The target is cytidine deaminase from Eubacteriales (possibly one domain of it), and the binder is a nanobody. Residues are numbered sequentially along each chain shown.

Target sequence: MTPEELIAAARKAQNNSYSPYSQFKVGAALLTDGGNIYTGVNVENASFGLTVCAERVAIFNAISNGEKDFSAIAITGDHKGYTYPCGACLQVLAEFSPQIKILLTDENDNYQEYYLKDLLPQLFSLENQEVNI
Starting nanobody, the first parent sequence: QVQLQESGGGLVQAGGSLRLSCAASGSTSNIFIMGWYRQAPGKQRELVAAIKDDLTANYANSVKGRFTISRDNAANTVYLQMNSLKPEDTAVYYCNVLQQLTPEYMRLYWGQGTQVTVSS

This is the structural model for those sequences.
């Protein structure tokens, strides 16, 4: 599975976004160790605290289907510039795959690769400090 | 289930041409991406070319201008026309497909591989 193929899967899923409030469609494609893909899209709510991001939709679907190890996630958006995951989505990804590779894309499917630790560097510190209490 | 049957590999002189074919059979609905990968001895498997169901193609830089991927959606068959072959193109070539099974799940299938050997 190449970055370009995973991004294409995320871009295809993006069309199913429910985003009437932001009008910003986001797609995600989550790669399992077996090479299969789970996708997700943002599902907005009028109460923005109830909005579920594309990344969380994808990983919750995968987990509920018995998957446990993920190697990469690609994230697409329909506006100009790179689409970045929020801190909540990074924290949820870290729960299941702290070593996951994240592909951030722009509107032309150019991409940058990051590991989760590069985007949320304090994650391990929070986990370690919580164990001490 | 999707089964993949590759053909067209073999031995060819540098500067020559080969055409690879890969036919998908079984439950072949909604094949989104078909592709060709290659693996030389001691190297990682790498993308050669991939083609979506809308016929948009993508190529590795090392093969641009020499290789052409094409796809027959009615036959669920992908082709790789390899021209101006070089000894560094020697590898096992693998077909793969990415099939959409549900709106939220896609499955990847691999062929068994076919040997391409380019002699100098």
């Amino acid at each position: 599975m190449t970055p370009e193929e995973l991004i294409a899967a995320a871009r295809k899923a993006q069309n199913n976004s429910y985003s009437p409030y932001s009008q910003f469609k986001v797609g995600a494609a989550l790669l399992t160790d077996g090479g299969n893909i789970y996708t997700g899209v943002n599902v907005e709510n009028a109460s923005f605290g109830l909005t579920v991001c594309a990344e969380r939709v994808a990983i919750f679907n995968a987990i509920s289907n018995g998957e446990k190890d993920f190697s990469a996630i690609a994230i697409t958006g329909d506006h100009k510039g790179y689409t970045y995951p929020c801190g909540a989505c990074l924290q949820v990804l870290a729960e299941f795959s702290p070593q996951i590779k994240i592909l951030l894309t722009d509107e032309n499917d150019n991409y940058q690769e990051y590991y989760l630790k590069d985007l949320l560097p304090q994650l391990f510190s929070l986990e370690n400090q919580e164990v001490n209490i | 289930q999707v089964q993949l049957q590759e053909s067209g590999g073999g031995l060819v002189q540098a500067g020559g041409s080969l055409r690879l074919s890969c036919a998908a059979s079984g439950s072949t609905s909604n094949i989104f991406i078909m592709g060709w990968y290659r693996q030389a001895p001691g190297k990682q498997r790498e993308l050669v070319a991939a083609i979506k169901d809308d016929l948009t193609a993508n190529y590795a830089n090392s093969v641009k201008g020499r290789f052409t991927i094409s796809r027959d959606n009615a036959a669920n068959t992908v082709y790789l026309q390899m021209n101006s072959l070089k000894p560094e193109d020697t590898a096992v070539y693998y077909c793969n497909v990415l099939q959409q099974l549900t709106p939220e799940y896609m499955r990847l299938y691999w062929g068994q591989g076919t040997q391409v050997t380019v002699s100098s």

Both the structures and the verdicts on binding below come from computation; none of it has been measured.

Trial 1 makes three changes to the parent sequence: F32W in CDR1, D53S in CDR2 and Y105S in CDR3. Together they are predicted to be strongly deleterious, and the parent stays as it is. In the parent, the binder's Phe32 rests against the target's Ala8 and Lys12, Asp53 forms a salt bridge with Lys12, and Tyr105 lies along Asn36, Ile37 and Tyr38 with a hydrogen bond to Asn36. With the changes, the model finds no reliable placement. Serine is too small to replace tyrosine's contacts and cannot keep aspartate's charge, which may matter here, but the trial doesn't separate the three changes.

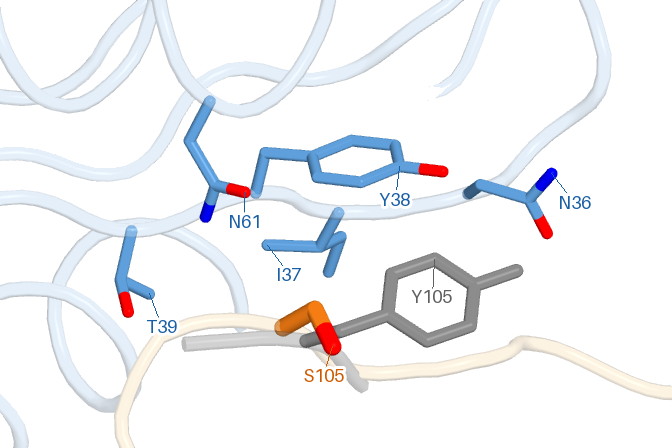
Close-up of Y105S in the binder, with the old side chain gray, the new one orange, and the target's Asn36, Ile37, Tyr38, Thr39 and Asn61 in blue. Here and below, any dashes link polar atoms that lie close in one sampled model; a bond that most other predictions lack is treated as absent in the text.

Trial 2 makes one change, P103G in CDR3. It is predicted to diminish binding severely, so the parent sequence is kept. Pro103 gives the target's Thr39 a hydrogen bond from its own backbone, which glycine could in principle also do. Glycine is much more flexible than proline, though, so a likely reason is that the loop is no longer held in a shape that suits the target. The model can't place the variant with any confidence.

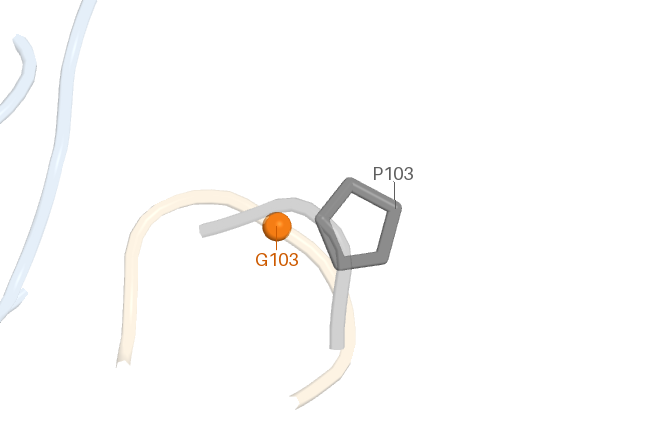
Close-up of P103G, the variant laid onto the earlier design's pose, with no target residue close enough to be drawn.

Trial 3 combines K52S in CDR2 with L98I and L108F in CDR3. The modelled interaction gets much weaker, and the parent is unchanged. Lys52 only grazes the target's Ala8, so it has little to lose. Leu98 sits against Met1 and Ile37, while Leu108 sits against Met1 and Gly35 and hydrogen-bonds to Asn36 through its backbone. All three replacements end up without a dependable position. Phenylalanine is bulkier than leucine and may crowd this spot, but the blame can't be assigned from a triple change.

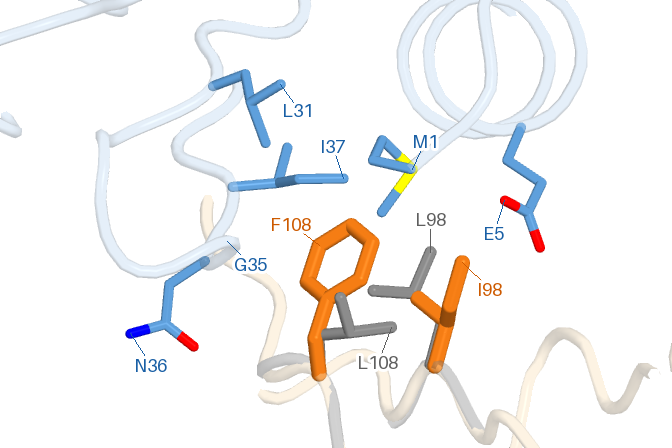
Close-up of L108F and L98I, the variant laid onto the earlier design's pose, with the target's Met1, Glu5, Leu31, Gly35, Asn36 and Ile37.

Trial 4 is a single change in CDR3, Y105K. It is predicted to boost binding by a large margin, and it becomes part of the parent sequence. Lys105 still lies against the target's Asn36 and Tyr38, now hydrogen-bonds to Tyr38 instead of Asn36, and gives up Ile37. Nearby, the binder's Asn96 gains a hydrogen bond to Glu5, Leu98 moves from Ile37 to Glu5, and Leu47 from Thr2 to Glu4. The salt bridge between Asp53 and Lys12 disappears. Lysine's long, flexible, polar chain plausibly suits this edge, but the contacts alone don't account for so large a gain.

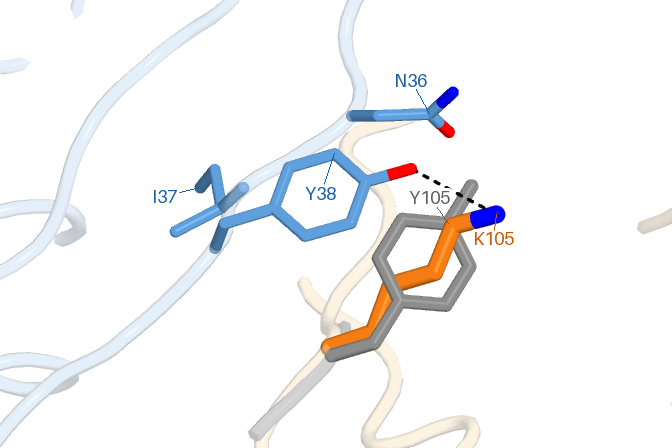
Close-up of Y105K with the target's Asn36, Ile37 and Tyr38.

Trial 5 joins F32G in CDR1, N58S in CDR2 and L98P in CDR3. Predicted affinity is far lower, and the parent stands. Phe32 had been covering the target's Ala8 and Lys12, and Leu98 had been resting on Glu5, while Asn58 came only marginally near Glu4. Glycine has no side chain with which to replace phenylalanine, and proline restricts the backbone, so either could plausibly do the harm. The model offers no trustworthy complex to decide between them.

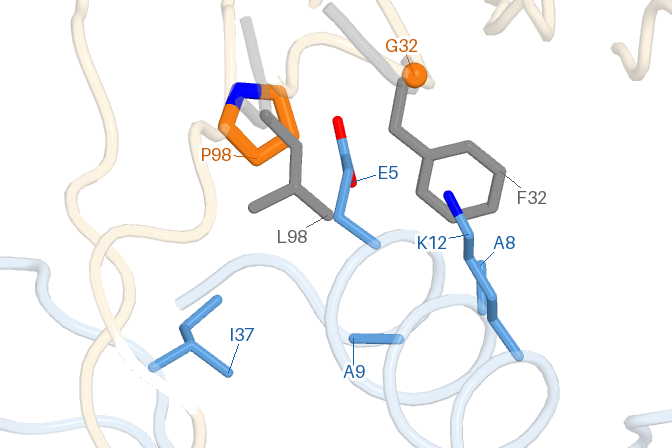
Close-up of L98P and F32G, the variant laid onto the earlier design's pose, with the target's Glu5, Ala8, Ala9, Lys12 and Ile37.

Trial 6 brings I33V in CDR1, N58R in CDR2 and M106F in CDR3. The predicted effect is positive, and all three changes enter the parent sequence. Val33 keeps its place against the target's Glu5. Arg58 turns a marginal contact into a salt bridge with Glu4, plus side-chain hydrogen bonds to the backbone of Asn108 and Asp109. Phe106 holds on to Ala9 and the backbone pairing with Ile37, and now also covers Ile37 and Thr39. Opposite charges at 58 and a larger hydrophobic surface at 106 are both reasonable explanations, but the trial credits neither one alone.

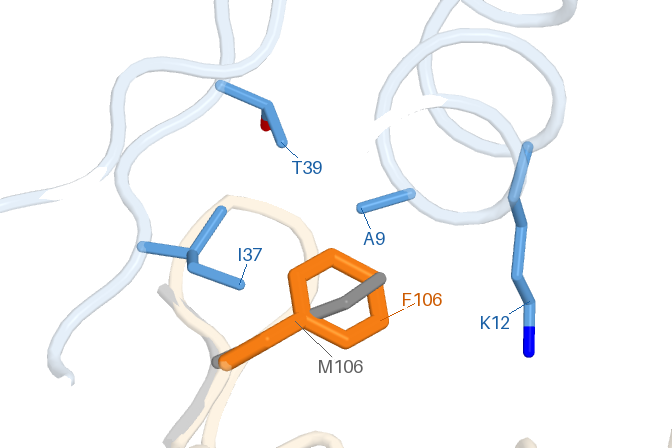
Close-up of M106F with the target's Ala9, Lys12, Ile37 and Thr39.

Trial 7 changes two neighbours in CDR3, K105R and F106N. This pair is predicted to be highly deleterious, and the parent is retained. Arginine keeps the positive charge that Lys105 brings beside the target's Asn36 and Tyr38. Asparagine, by contrast, replaces an aromatic ring lying over Ala9, Ile37 and Thr39 with a small polar group. That makes F106N the likelier culprit, though the pair isn't split and the model has no settled pose for it.

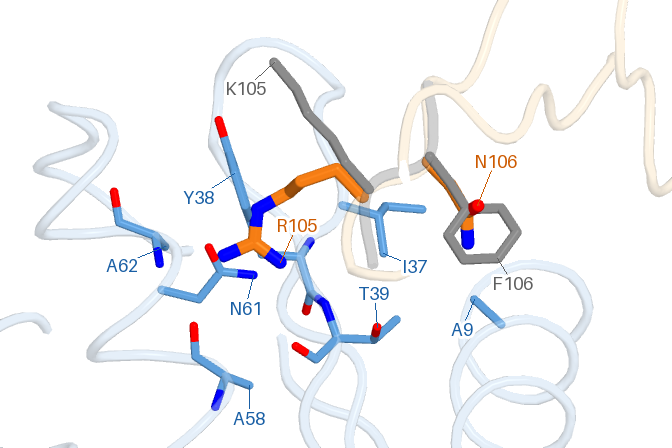
Close-up of K105R and F106N, the variant laid onto the earlier design's pose, with target residues including Ala9, Ile37, Tyr38, Thr39 and Asn61.

Trial 8 tests L98Y in CDR3 by itself. The modelled interaction becomes far weaker, and the parent remains. Leu98 rests against the target's Glu5. Tyrosine is larger and carries a hydroxyl, so it probably doesn't fit the space that leucine fills. Since this is a lone change, the large predicted loss belongs to it, even though the model gives no firm contacts for the tyrosine.

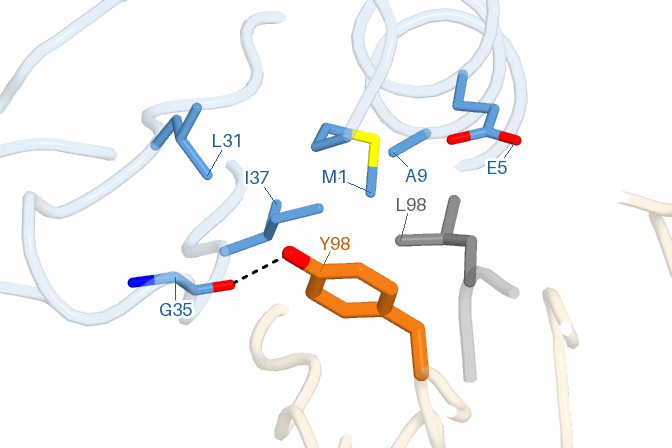
Close-up of L98Y with the target's Met1, Glu5, Ala9, Leu31, Gly35 and Ile37.

Trial 9 is R107Y, also in CDR3 and also alone. It is predicted to be deleterious, plainly rather than drastically, so Arg107 stays. Arg107 lies on the target's Gly35 and Asn36 and hydrogen-bonds to Asn36. Tyr107 touches the same two residues but swaps that bond for one to the backbone of Gly34. The touching surface is much the same, so the loss may reflect the missing positive charge or the missing Asn36 bond.

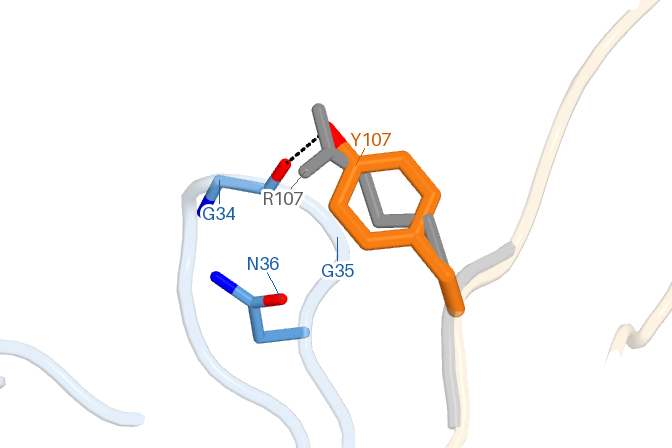
Close-up of R107Y with the target's Gly34, Gly35 and Asn36.

Trial 10 is R58F in CDR2. It is predicted to be about neutral, and the parent sequence keeps arginine. Phe58 loses the salt bridge with the target's Glu4 and the hydrogen bonds to the backbone of Asn108 and Asp109, and finds no steady partner instead. Those polar contacts therefore seem to add little in the model, perhaps because they sit in a solvent-exposed place where charges are already satisfied by water.

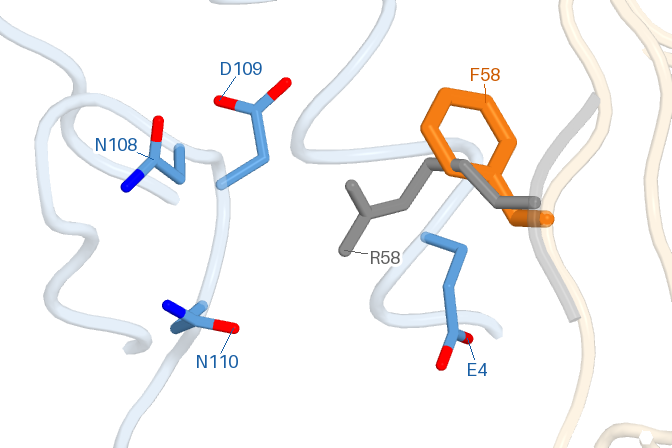
Close-up of R58F with the target's Glu4, Asn108, Asp109 and Asn110.

Trial 11 pairs F32L in CDR1 with E104M in CDR3. Predicted affinity is higher, and both changes join the parent sequence. Leu32 keeps the target's Ala8 but lets go of Lys12. Met104 retains the backbone hydrogen bonding with Thr39, adds a backbone hydrogen bond to Asn61 and rests against that residue. Elsewhere, Phe106 now reaches Lys12, while Gln100 loses its hydrogen bond to it. Exchanging a charged glutamate for a flexible, uncharged methionine may ease the fit beside Asn61, but the two changes weren't tried apart.

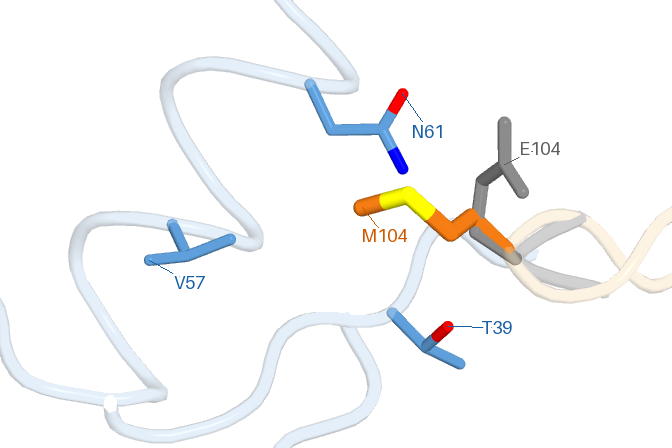
Close-up of E104M with the target's Thr39, Val57 and Asn61.

Trial 12 makes R58N and F106M, returning both positions to their starting residues. The pair is predicted to diminish binding drastically, and the parent is kept. Arg58 had been engaging the target's Glu4, Asn108, Asp109 and Asn110, and Phe106 had been covering Ala9, Lys12, Ile37 and Thr39. Given that R58F was neutral, the loss of the aromatic ring at 106 is the more likely cause. Still, R58N hasn't been seen alone, and methionine was workable at 106 in the starting design.

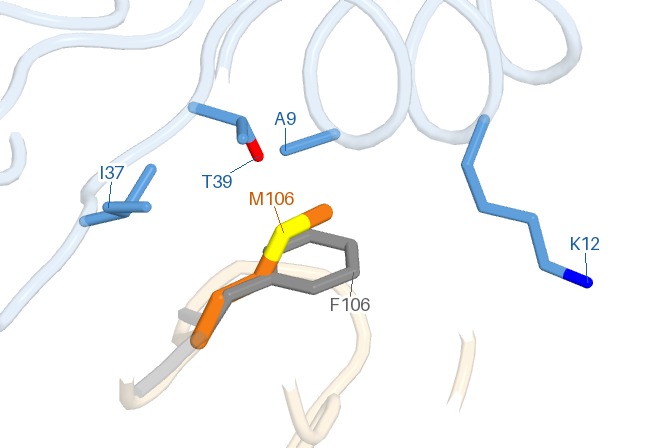
Close-up of F106M, the variant laid onto the earlier design's pose, with the target's Ala9, Lys12, Ile37 and Thr39.

Trial 13 combines V33Q in CDR1 with N96G and L108N in CDR3. The predicted effect is negative, and the parent is unchanged. Gln33 makes only glancing contact with the target's Glu4, Glu5 and Ala8. Gly96 loses a hydrogen bond to Glu5. Asn108 keeps the backbone pairing with Gly35 but drops leucine's contacts with Thr2, Glu5 and Ile37. Arg58's salt bridge with Glu4 goes too. Putting polar asparagine where a hydrophobic leucine sat probably contributes, but the share of each change is unknown.

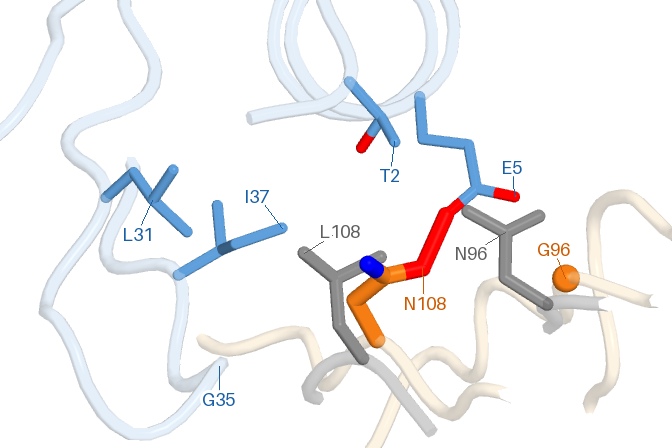
Close-up of L108N and N96G with the target's Thr2, Glu5, Leu31, Gly35 and Ile37.

Trial 14 sets R58N and F106M alongside R107V. It is predicted to be severely deleterious, and the parent stands. Here the model moves the nanobody to a different pose: Asn58 meets the target's Gln23, Met106 meets Phe48, and Val107 has no lasting contact. Valine can't replace arginine's charge or its hydrogen bonds to Asn36 and the backbone of Gly34. That may loosen the original site further, though R58N and F106M already did badly without it.

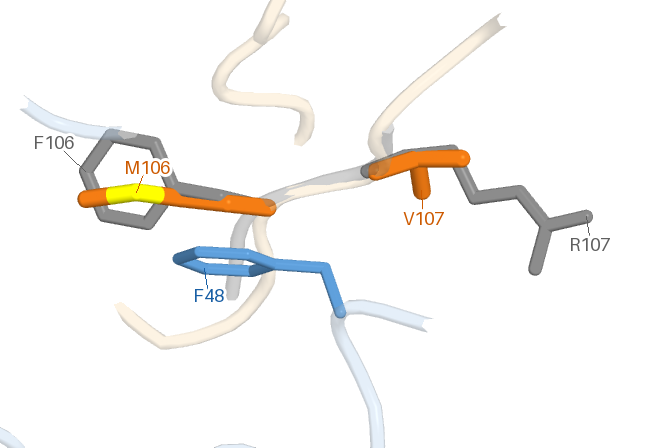
Close-up of F106M and R107V, the old binder laid onto the new pose, with the target's Phe48.

Trial 15 changes V33N, M104Q and F106L. Binding is predicted to be much weaker, and nothing is carried forward. Val33 had been sitting on the target's Glu5, Met104 on Asn61, and Phe106 on Ala9, Lys12, Ile37 and Thr39. Two hydrophobic side chains become polar and the aromatic ring becomes a smaller leucine, so a loss of hydrophobic contact is a fair inference. With no dependable pose, it can't be divided among the three.

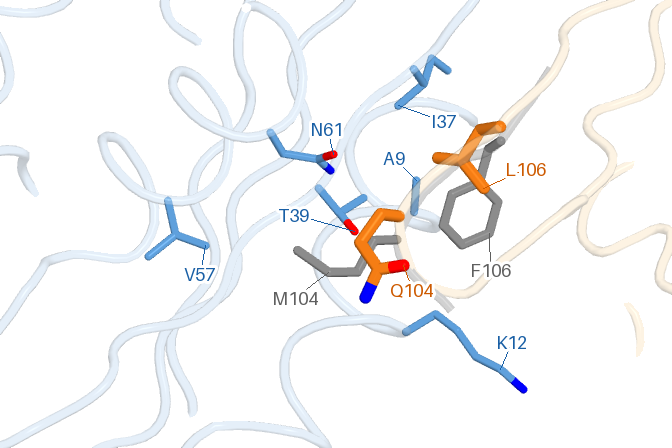
Close-up of M104Q and F106L, the variant laid onto the earlier design's pose, with target residues including Ala9, Lys12, Ile37, Thr39 and Asn61.

Trial 16 swaps character at two CDR3 positions, N96L and L98S. The pair is predicted to be strongly deleterious, and the parent is retained. Asn96 hydrogen-bonds to the target's Glu5, which leucine's side chain cannot do, and Leu98 rests on the same residue, where serine offers far less surface. Either could hurt, and the model gives no credible arrangement that would tell them apart.

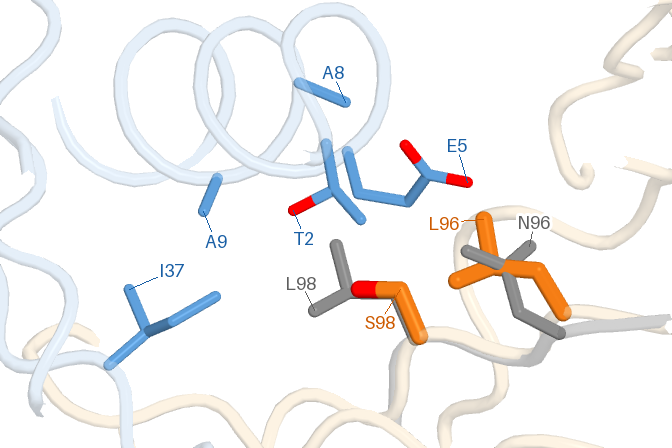
Close-up of L98S and N96L, the variant laid onto the earlier design's pose, with the target's Thr2, Glu5, Ala8, Ala9 and Ile37.

Trial 17 pairs G35A in CDR1 with R58T in CDR2. Predicted binding is essentially unchanged, and the parent sequence stays. The binder's residue 35 only skims the target's Glu5, with either side chain. Thr58 gives up nearly everything arginine held at Glu4, Asn108, Asp109 and Asn110, and Asn96 loses its hydrogen bond to Glu5 as well. As with R58F, these polar contacts appear dispensable in the model.

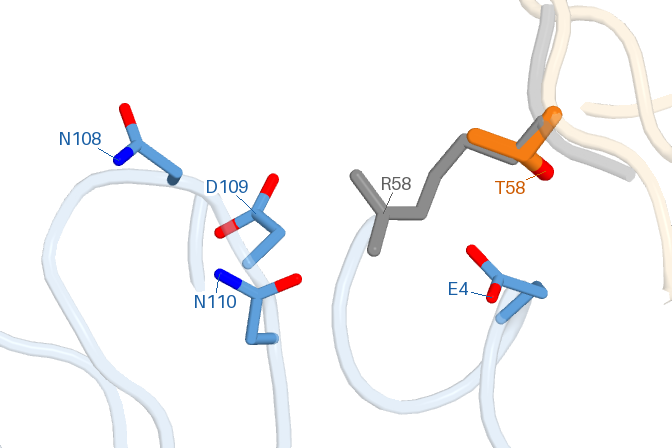
Close-up of R58T with the target's Glu4, Asn108, Asp109 and Asn110.

Trial 18 makes V33W in CDR1 and Q100D in CDR3. It is predicted to be highly deleterious, so the parent is kept. On paper the contacts look richer: Trp33 touches the target's Glu4, Glu5 and Ala8, and Asp100 forms a salt bridge with Lys12. But Ala50 and Arg58 both lose their hold on Glu4. Tryptophan's bulk may be pushing its neighbours away, although the listed contacts don't explain so large a drop.

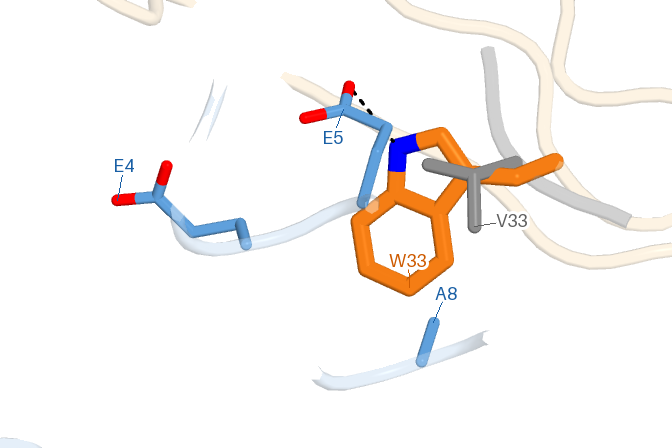
Close-up of V33W with the target's Glu4, Glu5 and Ala8.

The best design overall is therefore the one from trial 11, carrying F32L, I33V, N58R, E104M, Y105K and M106F. It is predicted to bind far better than the starting nanobody.

Final sequence: QVQLQESGGGLVQAGGSLRLSCAASGSTSNILVMGWYRQAPGKQRELVAAIKDDLTARYANSVKGRFTISRDNAANTVYLQMNSLKPEDTAVYYCNVLQQLTPMKFRLYWGQGTQVTVSS

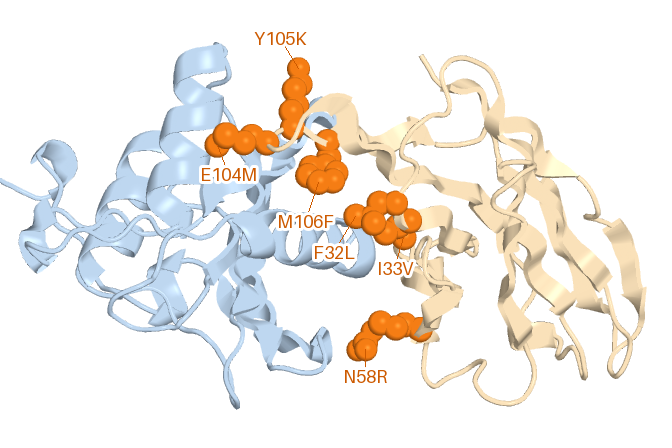
The whole final complex, with the target pale blue, the binder pale orange, and the side chains that differ from the start as orange spheres.

What the predictions favor is a well-shaped CDR3 running along the target's Gly35 to Thr39 stretch, with hydrophobic side chains filling in around it. Position 105 has the clearest single gain, from tyrosine to lysine. At 106, a large aromatic looks best: phenylalanine arrived in a favorable trial, and every trial that replaced it with asparagine, methionine or leucine did much worse, though always with other changes present. Leucine is the safe choice at 98, where tyrosine alone is costly and isoleucine, proline and serine all appear in poor combinations. Leucine also looks sensible at 108, with less certainty. Keep proline at 103 and arginine at 107, since single changes there are predicted to hurt.

Around the target's Glu5 and Ala8, modest hydrophobic residues are favored: valine at 33 and leucine at 32, with the larger tryptophan appearing only in poor combinations at both positions. Methionine at 104 is promising but was never isolated from F32L. Position 58 is forgiving, as phenylalanine alone and threonine alongside G35A leave the prediction about where it was, so a salt bridge to Glu4 isn't something to pay for elsewhere. The broader caution is to avoid small or polar replacements at the hydrophobic CDR3 positions, and not to assume that an added contact or salt bridge means stronger predicted binding.